# Fitting a nanobody to a LysR family regulator

The site posed a problem of mixed chemistry: on a mostly helical surface, greasy leucine and methionine side chains lay among acidic residues and an arginine. A binder had to cover the nonpolar parts without leaving buried charges unpaired. The target was a LysR family transcriptional regulator from Burkholderiaceae, possibly a single domain of it, and the binder was a nanobody. Nothing was assayed; all structures and effects on binding were predicted by a model.

Target sequence: MASDPIPAPDKPLDLLDVALFVRAALLANVTAAGREFGVSAAVASARIAQLERQLGARLLHRTTRRISLTQDGEGPMAHADTLLSAAEAARAWGGRGRTVPYGGLQ

Starting nanobody: EVQLVESGGGLVQAGESLRLSCAASGSISSIYYMGWYRQPPGKQREGVAAILKSGRTDYAESVKGRFAISKANAKNTVYLQMNSLRPEDTAVYYCKVYRGGTDYWGQGTQVTVSS

Computed backbone of the complex, before any changes:
């Protein structure tokens, strides 16, 4: 449309979207993933879908009772792992004594 | 194919600890992550803890601070240390391995926590 004659610059990936994707995949539960970050299941699902649109790939199979990682989701998951670990390390550096030892999201 | 052998379940009193283990064998190259999932009586299976190839871990909110997942990379074995057990933790605990687009599930081990 007229508002997009030149493609807009790609938006940066949102760390919350990435964190929700990883957690939903690993715990096999979008609702539980959202709870960790204080967002509803609907918001968590929408944020994961936003990430999928930004990456141009479906990252999770989301059937009625199952959440699982797709093959297309493996690459993004590997990069997400690195990204989130670096973000946690940066936070831990600034917040020494306020966080638990490395070993998981707290 | 990946084969999973779970062990360590049993009957314990509230406040006690158990350690579950799950050894993966077969076509185990490129295992991406492993985890524990539980099915309480009359409820859907839910994620408990998972560990990525990198060592990154995730936990269900209900078990944080009480359970710890770890792995022995050389053995492709994942452990779940379950401390301060509560009756609500009673469930069949399943090990899962994710590899190449496929989830492989163990047969499960019963954990029963009496008050």
């Amino acid at each position: 449309m007229a508002s997009d004659p030149i493609p807009a610059p790609d938006k940066p990936l949102d760390l919350l979207d990435v964190a929700l994707f990883v957690r939903a995949a690993l715990l096999a539960n979008v609702t539980a993933a959202g709870r960790e970050f204080g967002v509803s299941a609907a918001v968590a699902s929408a944020r994961i879908a936003q990430l999928e649109r930004q990456l141009g790939a479906r990252l999770l199979h989301r059937t009625t009772r199952r959440i699982s990682l797709t093959q297309d989701g493996e690459g993004p998951m590997a990069h997400a792992d690195t990204l989130l670990s670096a973000a946690e390390a940066a936070r831990a550096w600034g917040g020494r004594g306020r966080t638990v030892p490395y070993g998981g999201l707290q | 194919e990946v084969q999973l052998v779970e062990s360590g379940g049993g009957l314990v009193q509230a406040g006690e600890s158990l350690r579950l283990s799950c050894a993966a064998s077969g076509s185990i190259s490129s295992i991406y992550y492993m985890g524990w999932y539980r099915q309480p009586p009359g409820k859907q299976r839910e994620g408990v803890a998972a560990i990525l190839k990198s060592g990154r871990t995730d936990y269900a909110e209900s078990v944080k601070g009480r359970f710890a997942i770890s792995k022995a990379n050389a053995k492709n074995t994942v452990y779940l240390q379950m401390n301060s057990l509560r009756p609500e933790d009673t469930a069949v605990y399943y090990c899962k391995v994710y590899r190449g687009g496929t989830d492989y599930w163990g047969q499960g081990t019963q954990v029963t926590v009496s008050s």

Residues are numbered sequentially along each chain, not by an antibody scheme, and all swaps are in the binder. Each mutant was made from and compared with the current lead, initially the starting nanobody.

## 1. Tyr32→Asn, Tyr33→Asp, Arg56→Asn

In CDR1, Tyr32 lay against target Leu69, Met77 and Ala78, and Tyr33 against target Leu26 and Leu69; each also hydrogen-bonded to the target backbone. Arg56, in CDR2, touched target Asp81, Leu84 and Leu105. The binder bearing these swaps was predicted to underperform the current lead by far. No reliable pose emerged. Small polar groups probably covered the greasy surface poorly, though no single swap could be blamed.

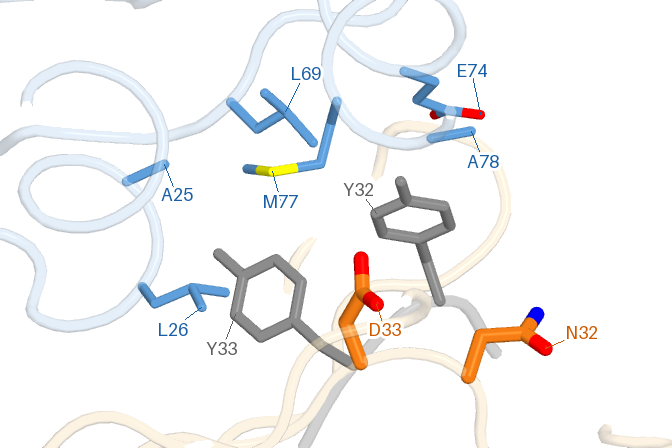
Tyr33→Asp and Tyr32→Asn overlaid on the earlier pose near target Leu26, Leu69 and Met77, with old side chains gray, new ones orange and target residues blue. Here and below, any dashes link polar atoms that lie close in one sampled model; the text counts only contacts that most of the models share.

## 2. Tyr33→Arg

Besides covering two leucines, Tyr33 hydrogen-bonded to the backbone of target Ala25. The swap was predicted to be strongly affinity-reducing. The model could not place this mutant with confidence, plausibly because a charged group is a poor substitute for a ring against leucines.

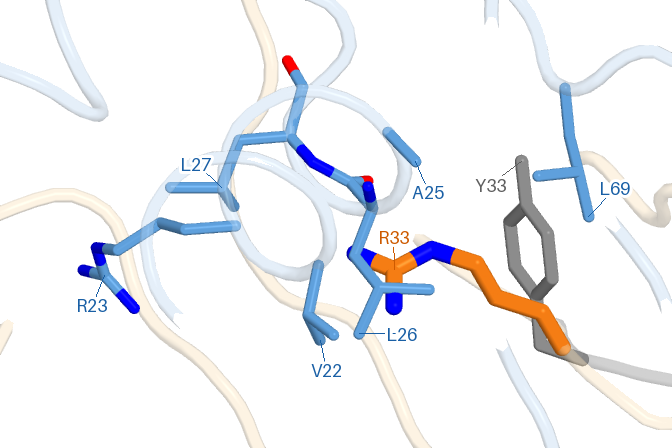
Tyr33→Arg overlaid on the earlier pose near target Ala25, Leu26 and Leu69.

## 3. Thr57→Arg

Thr57, in CDR2, only grazed target residues 103 to 105. Computed against the current lead, the swap was positive for binding, and it was carried forward. Arg57 made no lasting contact, so direct interactions did not explain the gain. Elsewhere, binder Gly47 gained a backbone hydrogen bond with target Leu27, while binder Tyr33 lost its bond to target Ala25.

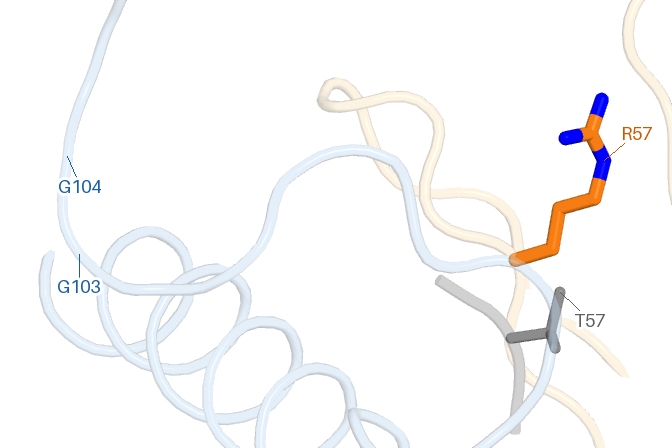
Thr57→Arg near target Gly103 and Gly104.

## 4. Tyr32→Pro, Tyr33→Phe, Arg56→Tyr

Tyr32 still touched target Leu69, Met77 and Ala78, and Tyr33 rested on target Leu26. Arg56 now formed a salt bridge with target Asp81 and a hydrogen bond with target Ser85. The triple mutant was predicted to outperform the current lead, and it replaced it.

The pose shifted. Pro32 met target Glu74, Phe33 spread across target Ala25, Leu26, Leu69 and Met77, and Tyr56 lay on target Leu84 and Glu88. Better nonpolar coverage may have outweighed the lost salt bridge, but the credit belonged to the set as a whole.

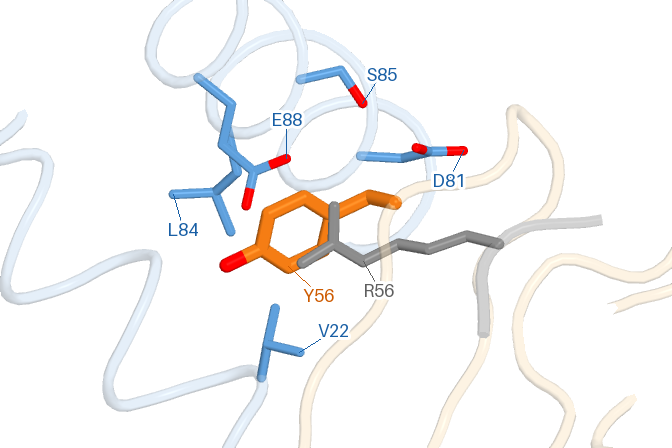
Arg56→Tyr near target Asp81, Leu84, Ser85 and Glu88.

## 5. Tyr98→Phe

Tyr98, in CDR3, leaned on target Leu69 and Glu74 and hydrogen-bonded to the backbone of target Thr70. The swap was predicted to be affinity-neutral and was not kept. Phe98 preserved the packing without that bond, suggesting that the ring mattered more than the hydroxyl.

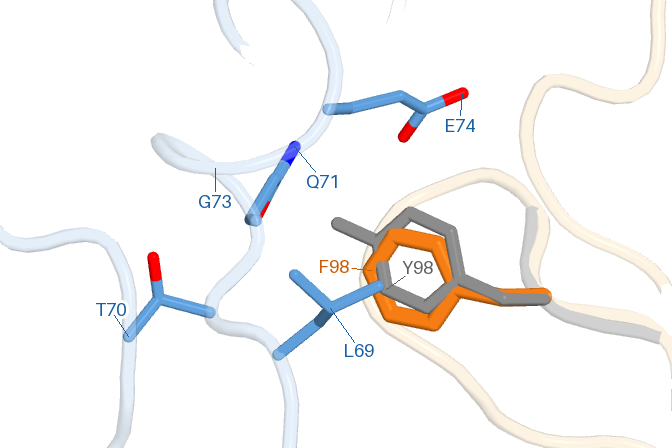
Tyr98→Phe near target Leu69, Thr70 and Glu74.

## 6. Asp58→Phe

Asp58, in CDR2, formed a salt bridge with target Arg23 and touched target Val22 and Leu26. The computed outcome was sharply negative for binding. No dependable pose was found. Phenylalanine removed the arginine's charge partner and probably crowded the spot.

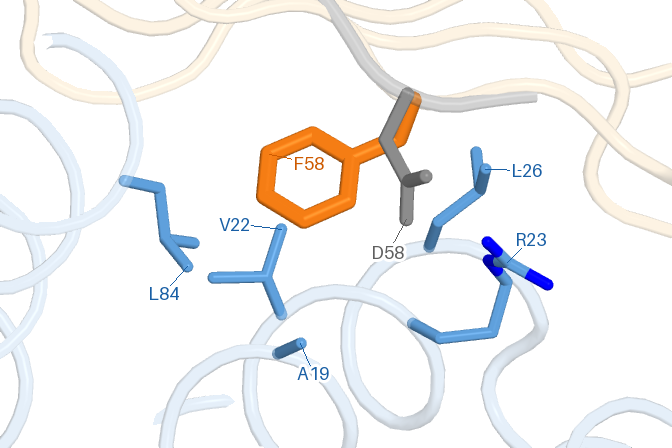
Asp58→Phe overlaid on the earlier pose near target Val22, Arg23 and Leu26.

## 7. Pro32→Lys

Pro32 sat against target Glu74. The binder bearing lysine there underperformed the current lead in the prediction. Despite its opposite charge, Lys32 hardly reached the glutamate. The pose moved, and binder Phe33 lost target Ala25 and Met77. Proline may have helped hold CDR1 in a shape that presented this ring well.

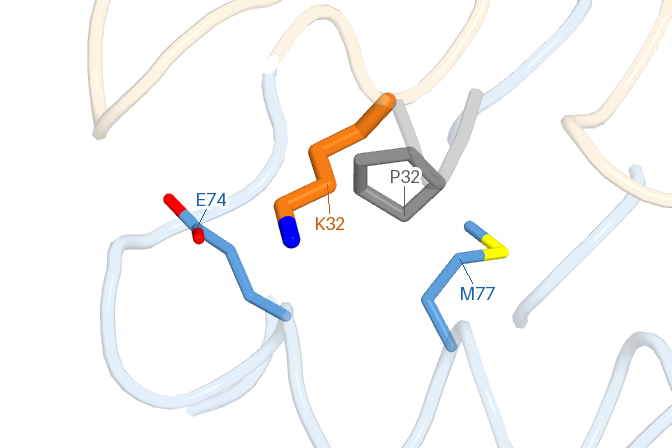
Pro32→Lys near target Glu74 and Met77.

## 8. Arg57→Thr

Arg57 had no persistent contact, and this swap restored the starting residue. It was predicted to be affinity-enhancing, and the mutant became the current lead. Thr57 made no lasting contact either. Binder Leu52 gained packing on target Leu26 and binder Lys64 a salt bridge with target Glu36, while a few other contacts lapsed. With opposite swaps favored in different backgrounds, the effect of position 57 seemed indirect and dependent on context.

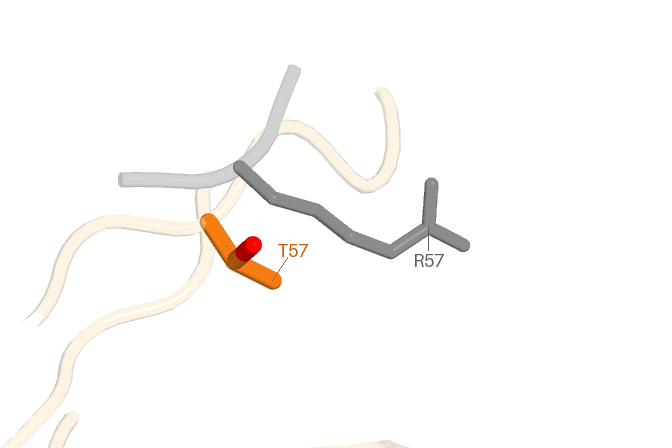
Arg57→Thr, with no target residue close enough to be drawn.

## 9. Ala50→Ser

Ala50, in CDR2, touched target Leu26. Against the current lead, the computed outcome was negative for binding. Ser50 kept that contact, but binder Leu52 lost its own with the same leucine, and the bridge from binder Lys64 lapsed. A hydroxyl was probably unwelcome against this hydrocarbon surface.

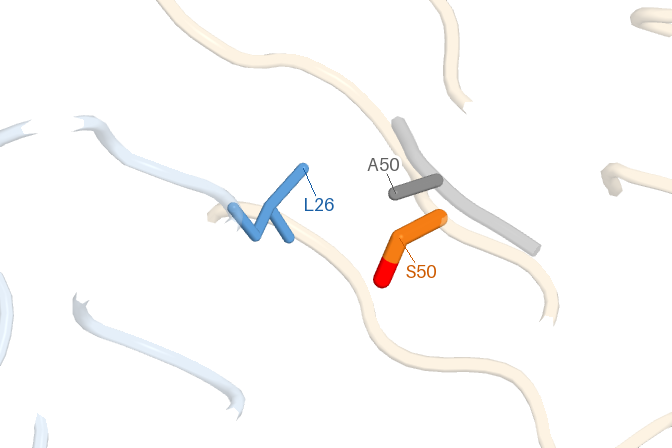
Ala50→Ser beside target Leu26.

## 10. Ile31→Ala

Ile31, in CDR1, had no regular partner on the target. The mutant was predicted to perform like the current lead, which was retained. Ala31 also stayed clear of the target, consistent with a position outside the interface.

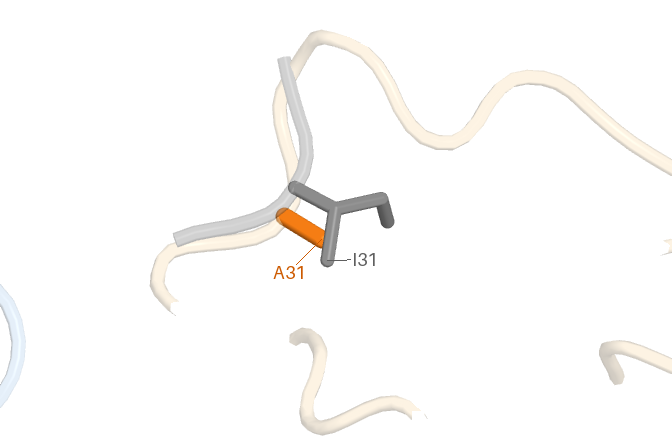
Ile31→Ala, with no target residue within drawing range.

## 11. Ile31→Ala, Asp58→Glu, Tyr98→Phe

Ile31 lay off the interface, Asp58 packed and paired with target Arg23, and Tyr98 contacted target Leu69, Thr70 and Glu74. The combination was predicted to reduce affinity. Glu58 kept the salt bridge but lost the packing, and Phe98 lacked the bond to target Thr70. The other two swaps had each been neutral alone, so suspicion fell on the longer acid, although it was never tested separately.

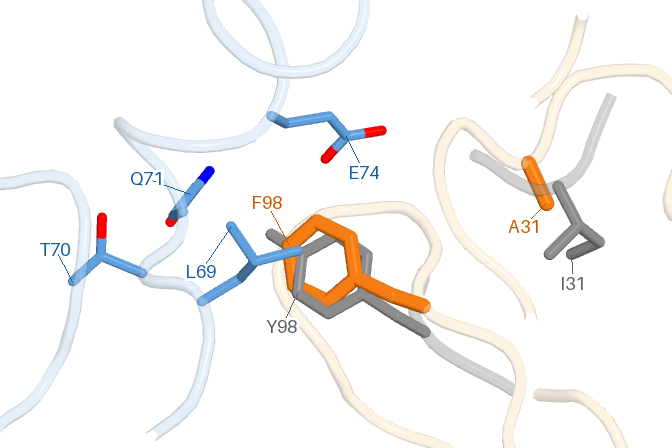
Tyr98→Phe and Ile31→Ala, shown with target Leu69, Thr70 and Glu74.

## 12. Ser54→Tyr, Tyr56→Trp, Gly101→Arg

Ser54, in CDR2, hydrogen-bonded to target Asp81 and Ser85, and Tyr56 covered target Leu84. Gly101, in CDR3, skimmed the target around Gln71 and Glu74. The computed effect on binding was heavily negative. The binder had no convincing placement. All three swaps added bulk, and tyrosine probably could not reproduce serine's short-range bonds, but their effects were inseparable.

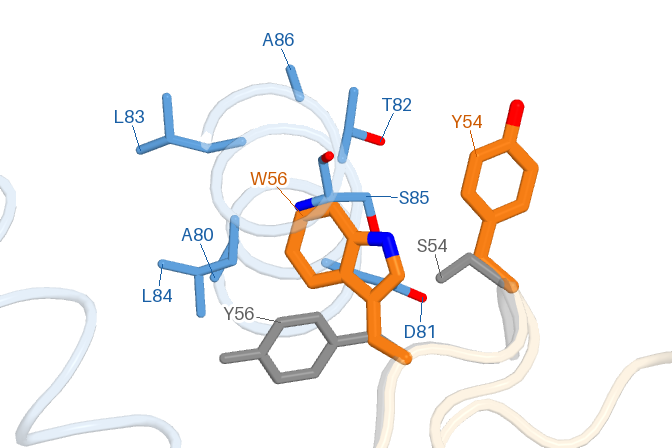
Ser54→Tyr and Tyr56→Trp overlaid on the earlier pose near target Asp81, Leu84 and Ser85.

## 13. Leu52→His, Tyr56→His, Tyr98→Arg

Leu52, in CDR2, spanned target Leu26 and Asp81, while Tyr56 lay on target Leu84 and Tyr98 on target Leu69 and Glu74. This binder was predicted to fall far short of the current lead. Its pose was unresolved. Each swap put a more polar group beside a target leucine, a likely shared cost.

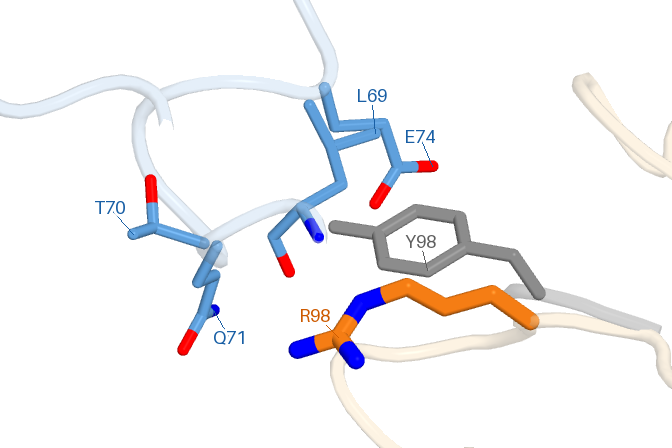
Tyr98→Arg overlaid on the earlier pose near target Leu69, Thr70 and Glu74.

## 14. Tyr56→His

Here only Tyr56, the cover for target Leu84, was changed. The model marked the swap as affinity-reducing. His56 lost that packing and merely brushed target Asp81. The smaller, more polar ring seemed less able to cover the leucine.

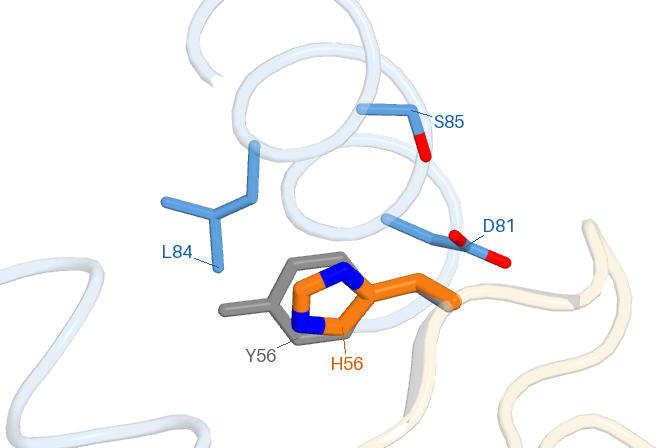
Tyr56→His near target Asp81, Leu84 and Ser85.

## 15. Phe33→Val, Lys53→His, Asp103→Thr

Phe33 covered target Leu26, Leu69 and Met77. The backbone of Lys53, in CDR2, hydrogen-bonded to target Asp81, and Asp103, in CDR3, grazed target Ser68. The computed outcome was strongly negative for binding. No trustworthy complex resulted. Valine was probably too short to span the patch, though the other swaps may have contributed.

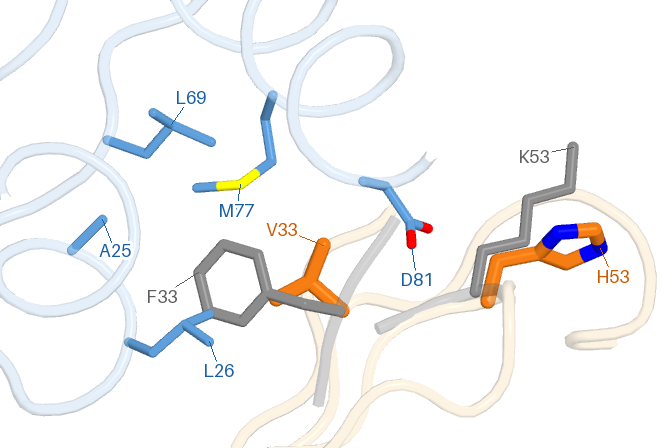
Phe33→Val and Lys53→His overlaid on the earlier pose near target Leu26, Leu69, Met77 and Asp81.

## 16. Leu52→Ile

Leu52 nestled against target Leu26 and Asp81. The binder bearing its isomer was predicted to perform far below the current lead. The model settled on no firm pose. Since size and greasiness were essentially unchanged, shape was the likely cause: isoleucine branches nearer the backbone.

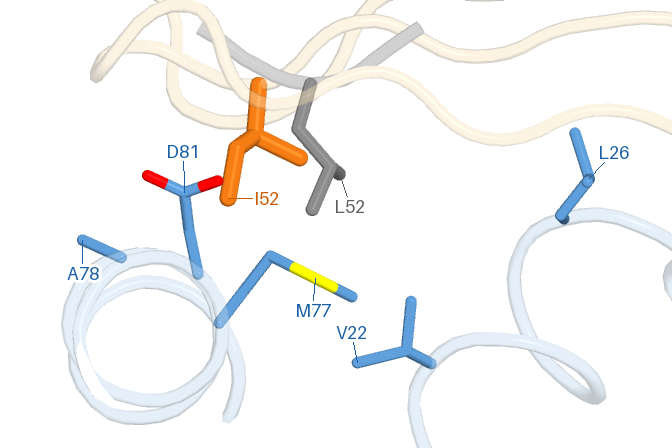
Leu52→Ile near target Leu26, Met77 and Asp81.

## 17. Leu52→Val, Tyr56→His, Tyr98→Phe

The old side chains rested on target Leu26, Leu84 and Leu69, respectively. Together the swaps were predicted to reduce affinity severely. The pose was again uncertain. Valine shares isoleucine's early branch, and His56 had been unfavorable alone, so both may have contributed.

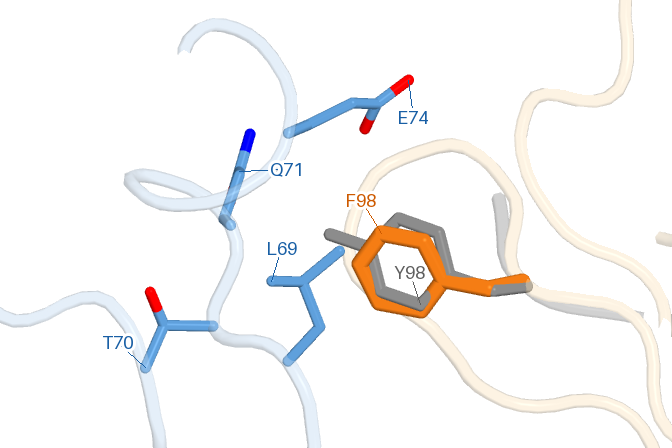
Tyr98→Phe overlaid on the earlier pose near target Leu69, Thr70 and Glu74.

## 18. Phe33→Ser

Phe33 bridged target Leu26, Leu69 and Met77. Computed against the current lead, serine was steeply negative for binding. No credible pose remained. Like the other nonaromatic residues tried here, it presumably could not replace a broad nonpolar face.

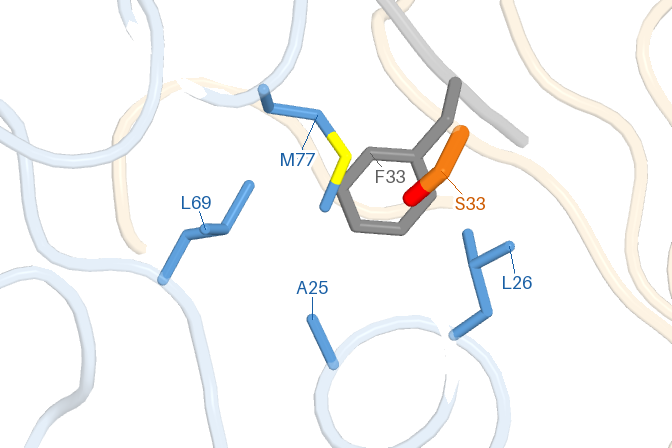
Phe33→Ser overlaid on the earlier pose near target Leu26, Leu69 and Met77.

## 19. Tyr56→Trp, Tyr98→Met, Gly100→Ile

Tyr56 touched target Leu84, Tyr98 contacted target Leu69, Thr70 and Glu74, and the backbone of Gly100, in CDR3, hydrogen-bonded to that same glutamate. The mutant was predicted to trail the current lead badly. It could not be placed reliably. Extra bulk, the loss of a ring at position 98 or a stiffer CDR3 could each have been responsible.

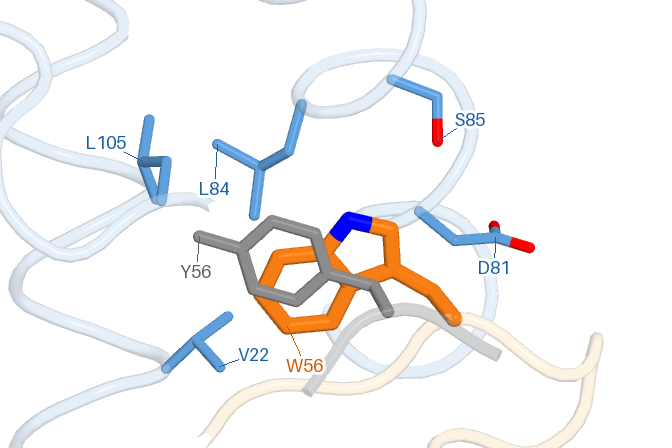
Tyr56→Trp near target Asp81, Leu84 and Ser85.

## The final design and what the target favored

The best design was mutant 8, which differed from the start by Tyr32→Pro, Tyr33→Phe and Arg56→Tyr. It was predicted to bind far better than the starting nanobody, with a confidently modelled interface.

Final nanobody: EVQLVESGGGLVQAGESLRLSCAASGSISSIPFMGWYRQPPGKQREGVAAILKSGYTDYAESVKGRFAISKANAKNTVYLQMNSLRPEDTAVYYCKVYRGGTDYWGQGTQVTVSS

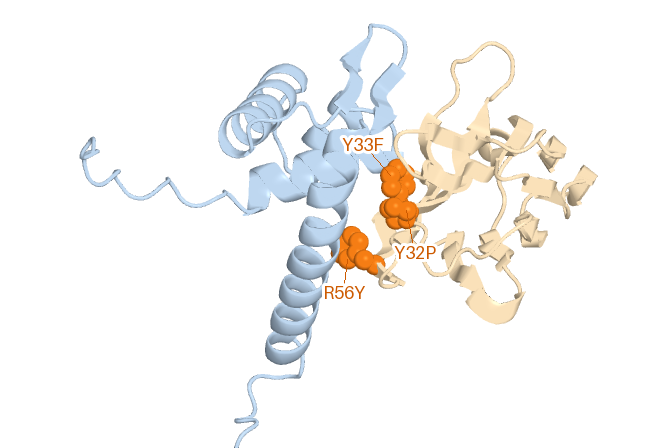
The final complex, with the target pale blue, the binder pale orange and side chains that differ from the start as orange spheres.

The predictions favored well-shaped nonpolar coverage: an aromatic ring at binder position 33 over target Leu26, Leu69 and Met77, with binder Ala50 and Leu52 also against Leu26. Tyrosine suited position 56 beside target Leu84, and either tyrosine or phenylalanine suited position 98 beside target Leu69. Proline was preferred to lysine at position 32.

Around that core, the favored design used short polar side chains. Binder Asp58 paired with target Arg23, and binder Ser54 bonded to target Asp81 and Ser85, although that serine was never varied alone. Binder position 31 tolerated trimming, and position 57 showed no fixed preference.

The predictions argued against small or charged residues at binder position 33, a hydroxyl at 50, branching near the backbone at 52, histidine at 56 and a bulky uncharged ring in place of the acid at 58.